A binder for this site on an ATP-cone domain-containing protein from Bacillota faced a surface of mixed chemistry, with aliphatic and aromatic side chains lying among charged and polar ones. Burying such a surface means fitting the nonpolar groups while leaving the polar ones access to water or a partner.

Target sequence: MNDLTKILFDYFKDNDIDPNKVANIIEDAKINVLDEMFGEEGEWVLKKLGSVESFDKEKIFHSIAQTSDSSGAKMNASDVNIIVEDVLKKMKSIKRNVYPTTEIRGYVEEALKEEGYGKVLEAYKNI

Starting 84-residue minibinder: SAARAEARELRIEAVRLLNQLFELIVELAMVMMQMQNTGDGDSYERLARRFERIAREINDQVDDFREVMEELEEAREEAADDDQ

In silico complex, binder last:
Amino acid sequence: MNDLTKILFDYFKDNDIDPNKVANIIEDAKINVLDEMFGEEGEWVLKKLGSVESFDKEKIFHSIAQTSDSSGAKMNASDVNIIVEDVLKKMKSIKRNVYPTTEIRGYVEEALKEEGYGKVLEAYKNI
Amino acid sequence: SAARAEARELRIEAVRLLNQLFELIVELAMVMMQMQNTGDGDSYERLARRFERIAREINDQVDDFREVMEELEEAREEAADDDQ
């Protein structure tokens, strides 16, 4: 058993960790380690299955605009930009540069709710 | 510059490898939790074999990550020299 495997084995054995929380504990550790090692070099988005992208606010804009169009609520570009700016403000307040996609989606949902776009919010939750 | 472009690509690869390493760590932890809760010797042995496979994959990923980090450091030094 190598050094890393032994450390992990001892940690989970000795700390009586709630099995239902293990994935969350490790996810939090992952985000902090990635941020410490690479956060000064850019903003990173962690996607499912291990893929990684640089953060691109235009992808958020496009996602909201397409969702608005398909939901029939039809936000104009100015309306969508307000949501994007709300998301960027929230990200800056976190003082971290590594984000799971689910976290960014949560910020979009929060902004849509706070700005009163309930129909778009419900459509966005389903994509 | 070519060195700076290489450093950017290696940085992306390093982040991917480390992110994937943590996914393997989640799998290892889940197998370990299942081993602690099994009362059946045959089930325990199957989980122990899976644990050993995941541990080997973790070792391979750590080696790959180390190799990419070494290449990244070399590319960063080359980029710094090119900027002089």
């Amino acid at each position: 058993m190598n050094d890393l495997t032994k450390i992990l084995f001892d940690y989970f054995k000795d700390n009586d960790i709630d099995p239902n929380k293990v994935a969350n504990i490790i996810e939090d550790a992952k985000i902090n380690v990635l941020d410490e090692m690479f956060g000064e070099e850019g903003e990173w988005v962690l996607k499912k299955l291990g893929s990684v992208e640089s953060f691109d606010k235009e992808k958020i804009f496009h996602s909201i605009a397409q969702t608005s169009d398909s939901s029939g609520a039809k936000m104009n570009a100015s309306d969508v930009n307000i949501i994007v700016e709300d998301v960027l403000k929230k990200m800056k307040s976190i003082k971290r540069n590594v984000y799971p996609t689910t976290e960014i989606r949560g910020y979009v949902e929060e902004a849509l709710k706070e700005e009163g776009y309930g129909k778009v919010l419900e459509a966005y939750k389903n994509i | 510059s070519a060195a700076r472009a290489e450093a950017r690509e290696l940085r992306i690869e390093a982040v991917r490898l480390l992110n994937q390493l943590f996914e393997l760590i989640v799998e290892l932890a889940m197998v370990m939790m299942q081993m602690q809760n099994t009362g059946d010797g045959d089930s325990y042995e199957r989980l122990a074999r899976r644990f050993e496979r995941i541990a080997r994959e973790i070792n391979d990923q750590v080696d790959d990550f180390r190799e990419v980090m070494e290449e990244l450091e070399e590319a960063r030094e080359e980029a710094a020299d090119d900027d002089q």

All structures and changes in binding described here were computed, and none was verified by experiment. Each mutant was made from and compared with the reference, the best design up to that point.

The first mutant was F22R/N59T. In binder helix 1, F22 had rested against target A29, K30 and V33; in helix 2, N59 had hydrogen-bonded to target N2. The pair was predicted to bind far worse. No reliable complex emerged, possibly because arginine brought positive charge to a nonpolar patch beside a lysine.

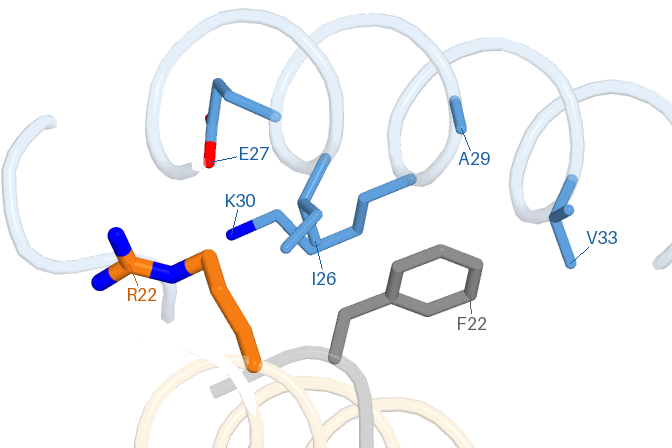
F22R near target A29, K30 and V33, with the old side chain gray, the new one orange and target residues blue. Each close-up shows one of several predicted models, with close polar atoms joined by dashes; the text counts only contacts that most of the models share.

F51E/R76T altered helix 2, where F51 had contacted target F9 and R76 had formed a salt bridge with target E41. This mutant was a poorer predicted binder, and its placement was uncertain. Loss of the aromatic contact, the ion pair or both could have been responsible.

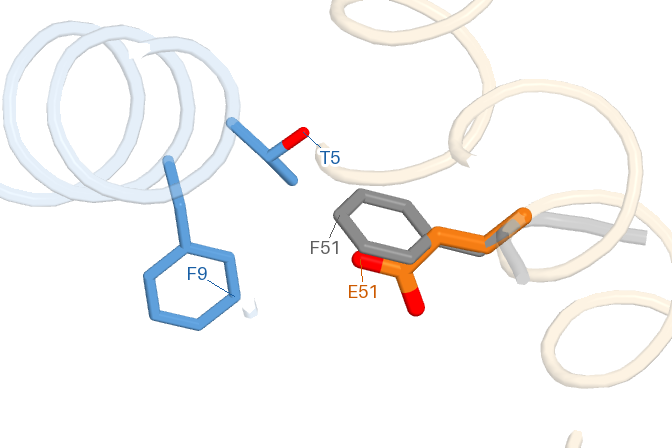
F51E, overlaid on the reference pose, near target T5 and F9.

F22R/F65R replaced the ring lying on target A29, K30 and V33, along with another on target M37 and F38. It was expected to reduce affinity sharply. The model found no dependable arrangement, consistent with the cost of burying charges against hydrophobic surface.

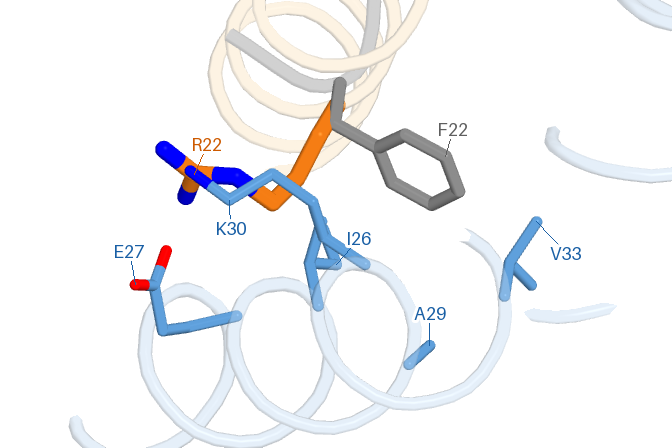
F22R, overlaid on the reference pose, near target A29, K30 and V33.

In A29V/F51A, the original residues had touched target F12 and F9, respectively. The substitutions were predicted to impair binding and left the geometry unresolved. Branched valine may have crowded a tight space, while alanine probably could not reach the surface that F51 had covered.

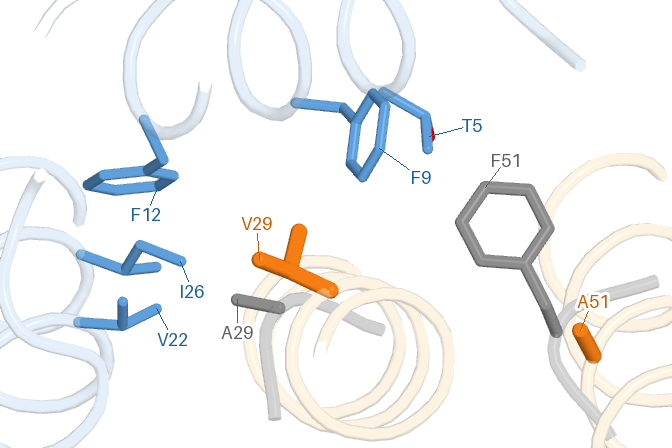
A29V/F51A with target F9, F12, V22 and I26.

L18Y/F65L exchanged a leucine on target L34 and the phenylalanine on target M37 and F38. The mutant was predicted to bind worse and could not be placed reliably. Both positions remained largely hydrophobic, suggesting that shape also mattered.

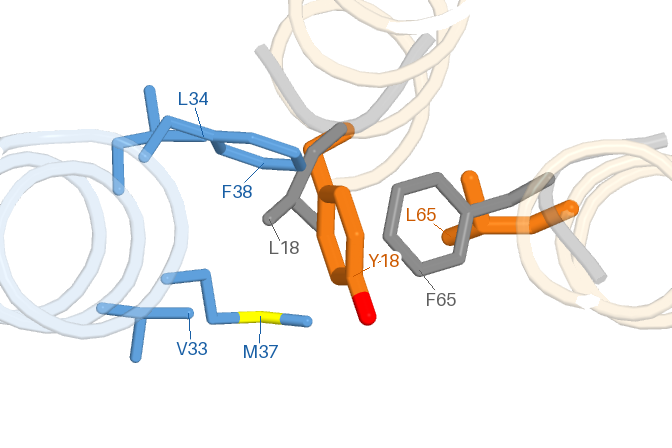
L18Y/F65L with target V33, L34, M37 and F38.

Before N19L/M32V, N19 had hydrogen-bonded to target K30 and the backbone of target G50, and M32 had lain across target F9, F12 and K13. The combination was predicted to diminish binding. No trustworthy structure resulted, but leucine's inability to form those bonds and valine's shorter reach were plausible causes.

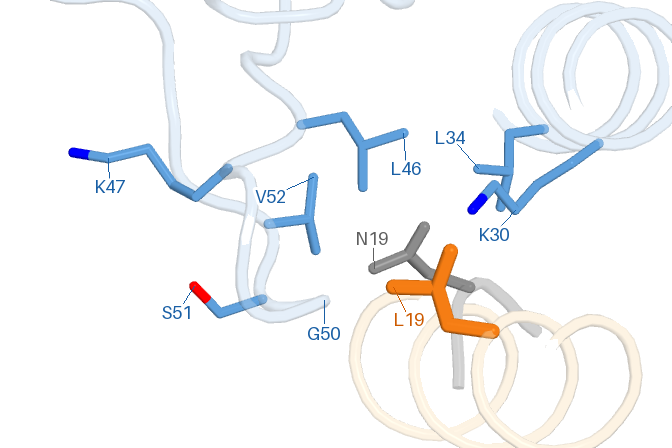
N19L near target K30, G50 and V52.

L18Q/M30E changed residues that had met target L34 and V22, respectively. A much poorer predicted binder resulted, with no well-defined orientation. Polar side chains would presumably have shed water against these aliphatic partners for little return.

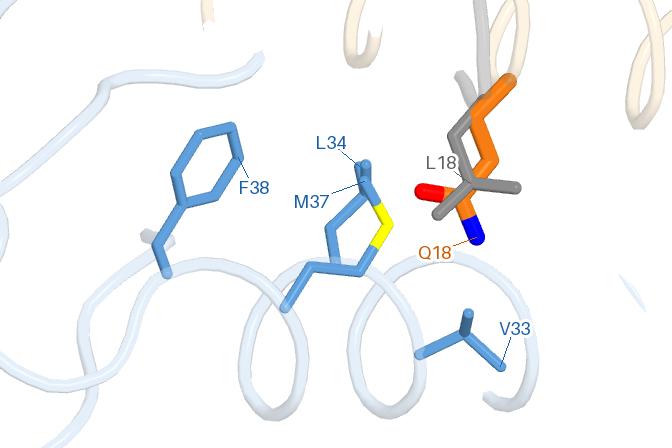
L18Q near target V33, L34, M37 and F38.

L28Y/N59D involved the leucine on target L8 and the asparagine bonded to target N2. It was predicted to improve binding and became the reference. Y28 and D59 kept those interactions, while binder V26 gained contact with target A23 and binder I58 with target T5. The larger ring or the carboxylate may have adjusted the fit, though their effects were not separated.

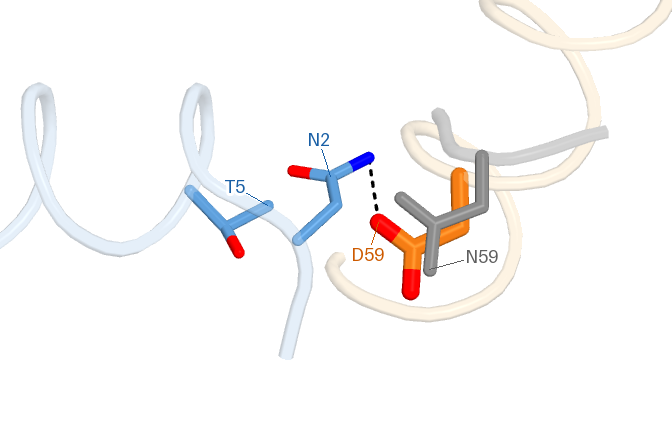
N59D with target N2 and T5.

In F51M/A55D/I58Q, F51 had contacted target F9, I58 had rested on target T5, and A55 had only grazed that threonine. This mutant was predicted to bind much worse, and its position on the target was indeterminate. Added polarity on this face of helix 2 may have compounded the loss of the ring.

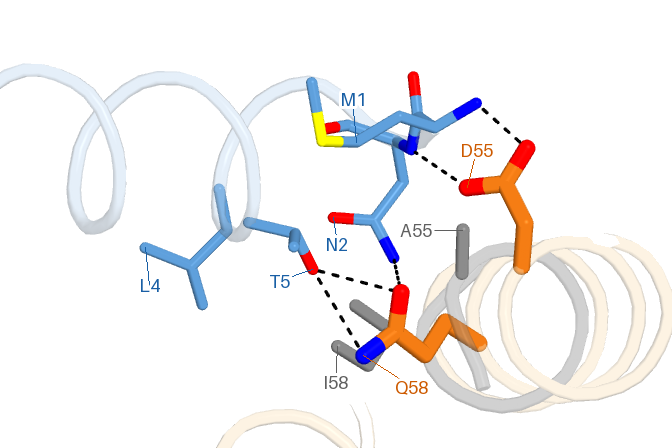
I58Q/A55D near target M1, N2, L4 and T5.

V26L/M33Y replaced a valine against target A23 and I26 and a methionine against target I17, P19 and V22. Expected to enhance affinity, both substitutions were carried forward. L26 kept the valine's partners and added target V22, while Y33 lay on target I17 and P19. Binder Y28 also reached target F9, and binder M32 target I17. Fuller packing here probably outweighed contacts lost by binder I25 and I58.

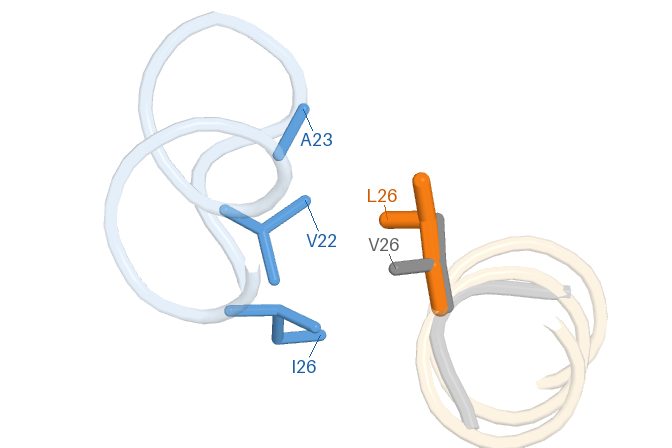
V26L with target V22, A23 and I26.

I12Q/F22M/L26W spanned helix 1: I12 had touched target W44, F22 target I26, A29, K30 and V33, and L26 target V22, A23 and I26. Predicted binding was essentially unchanged, and the reference was retained. Q12 had no stable partner and M22 kept only target I26 and K30, whereas W26 extended to target P19. Gains and losses may have cancelled.

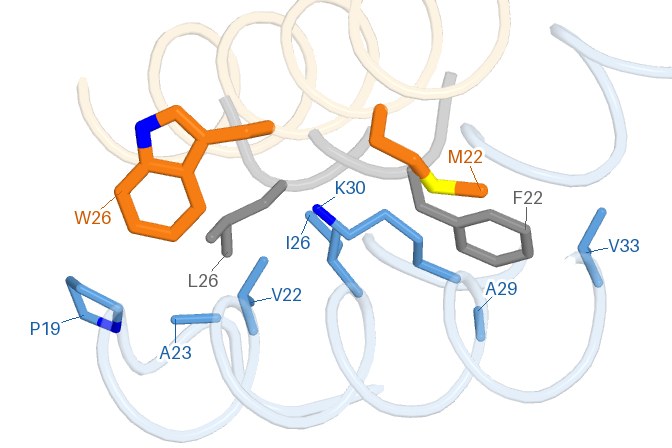
L26W/F22M with target P19, V22, I26, K30 and V33.

Before E23P/Y28E/D59E, binder E23 had paired with target K30 while close to the like-charged target E27. Y28 had covered target L8, F9 and F12, and D59 had hydrogen-bonded to target T5. The substitutions were predicted to impair binding severely, and no credible complex was obtained. Proline may have distorted helix 1, and glutamate was probably ill suited to the hydrophobic patch.

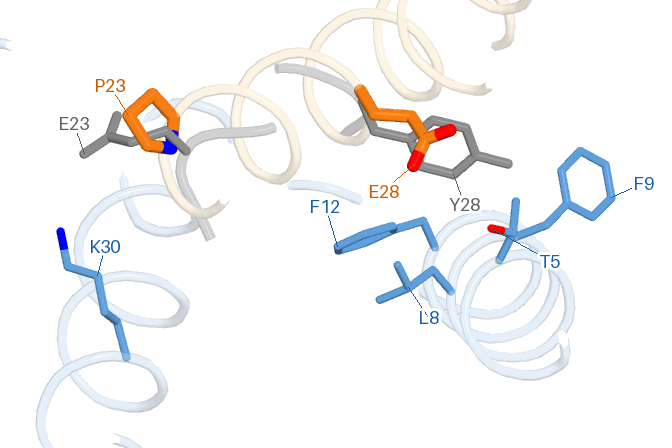
Y28E/E23P, overlaid on the reference pose, near target L8, F9, F12 and K30.

R16Y/F22L changed an arginine that had skirted target G50 and V52, and the ring on target I26, A29, K30 and V33. It was a far poorer predicted binder, without a settled binding mode. Because methionine had been tolerated at position 22 in another combination, leucine's branched shape or the new tyrosine may have mattered more than lost aromaticity.

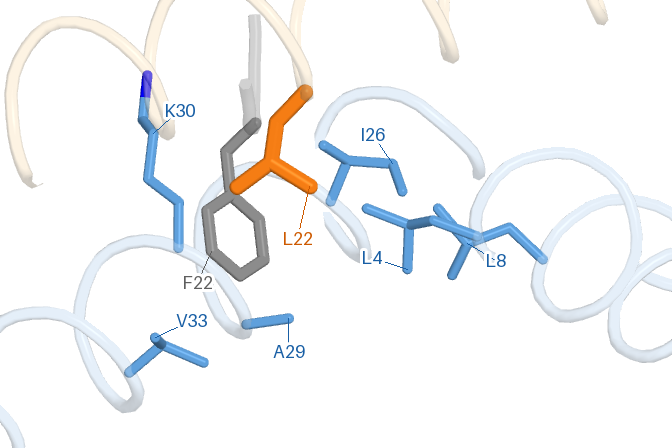
F22L near target I26, A29, K30 and V33.

In A14L/Y28I, the alanine had touched target F38 and the tyrosine target L8, F9 and F12. The pair was predicted to diminish binding greatly. L14 still met target F38, but I28 only brushed target T5 and F12, and the salt bridge from binder E23 to target K30 disappeared. Losing the ring's broad coverage was a likely cause, although the bulkier L14 could have contributed.

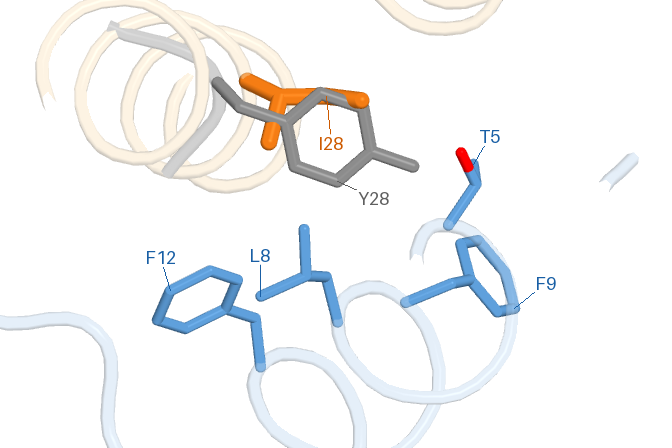
Y28I with target T5, L8, F9 and F12.

L26M/I58V replaced the leucine on target V22, A23 and I26 and an isoleucine by then in marginal contact with target T5 and L8. The change was expected to reduce affinity. M26 lost target V22, V58 remained peripheral, and binder F22 lost target I26. Flexible methionine perhaps filled the space less snugly.

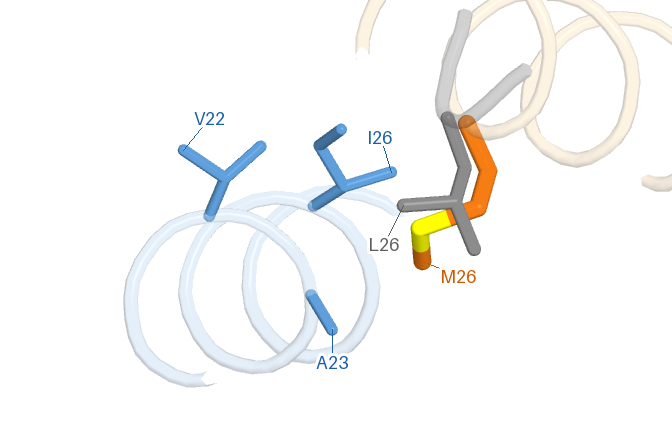
L26M with target V22, A23 and I26.

M32P/M69F substituted one methionine spanning target F9, F12, K13 and I17 and another on target F38. The mutant was predicted to bind worse. F69 added target M37, but P32 scarcely reached target F9, and binder Y28 lost target L8 and F9. Proline, short and unfavorable within a helix, probably loosened this region.

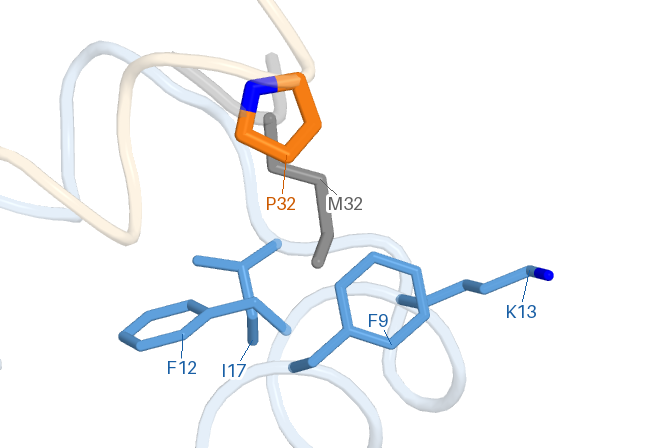
M32P with target F9, F12, K13 and I17.

For I12Q/N19D/E73H, I12 had contacted target W44, N19 had hydrogen-bonded to target K30 and G50, and E73 had lacked a persistent partner. The set was predicted to boost binding and became the reference. D19 formed a salt bridge with target K30, Q12 hydrogen-bonded to the backbone of target V52, and H73 made no lasting contact. Binder L18 and M69 also gained target M37. Charge pairing was a plausible contributor, though no substitution was isolated; Q12 had not formed its bond in the earlier combination.

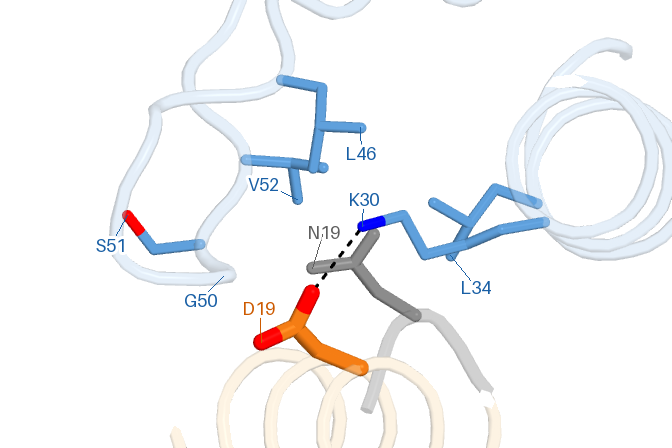
N19D with target K30, G50 and V52.

L26W/E57Q altered the leucine on target V22, A23 and I26 and a glutamate without a steady target partner. It was predicted to impair binding. W26 again reached target P19, but binder L18 lost target M37 and binder D59 its hydrogen bond to target T5. The indole may have shifted the binder, its earlier tolerance perhaps depending on neighbors such as M22; an effect of E57Q was not excluded.

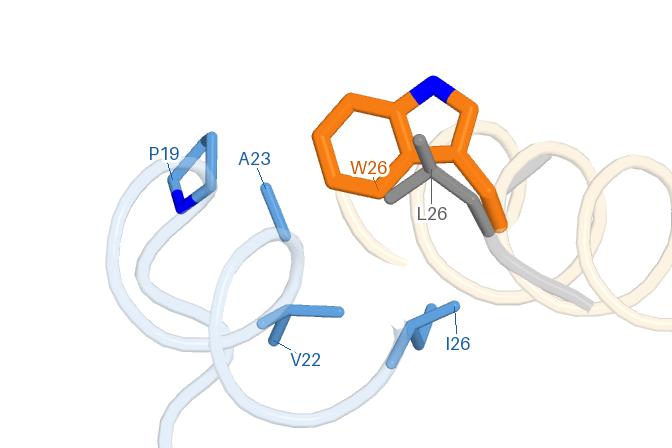
L26W with target P19, V22, A23 and I26.

The best design overall carried I12Q/N19D/V26L/L28Y/M33Y/N59D/E73H and was predicted to bind far better than the starting minibinder.

Final sequence: SAARAEARELRQEAVRLLDQLFELILEYAMVMYQMQNTGDGDSYERLARRFERIAREIDDQVDDFREVMEELHEAREEAADDDQ

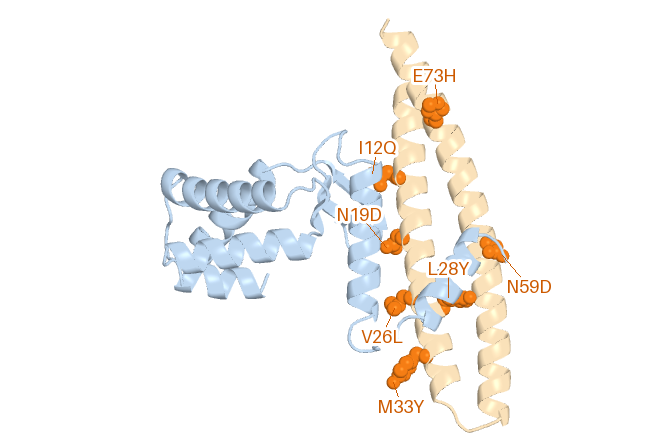
The final complex, with the target pale blue, the binder pale orange and side chains differing from the start as orange spheres.

The predictions, all drawn from combined substitutions, favored a long hydrophobic face on binder helix 1. It comprised V15 and L18 around target L34, phenylalanine at 22, leucine at 26, a small residue at 29, Y28 and M32 over target F9 and F12, and Y33 beside target P19. Helix 2 supported it with F51 on target F9, and F65 and M69 on target M37. Polar residues were favored where they had partners: D19 with target K30, Q12 with the target V52 backbone, D59 with target N2 and T5, and R76 with target E41. The predictions disfavored combinations that put charge on the nonpolar patches, shortened the side chains at 28, 32 or 51, or introduced proline into helix 1.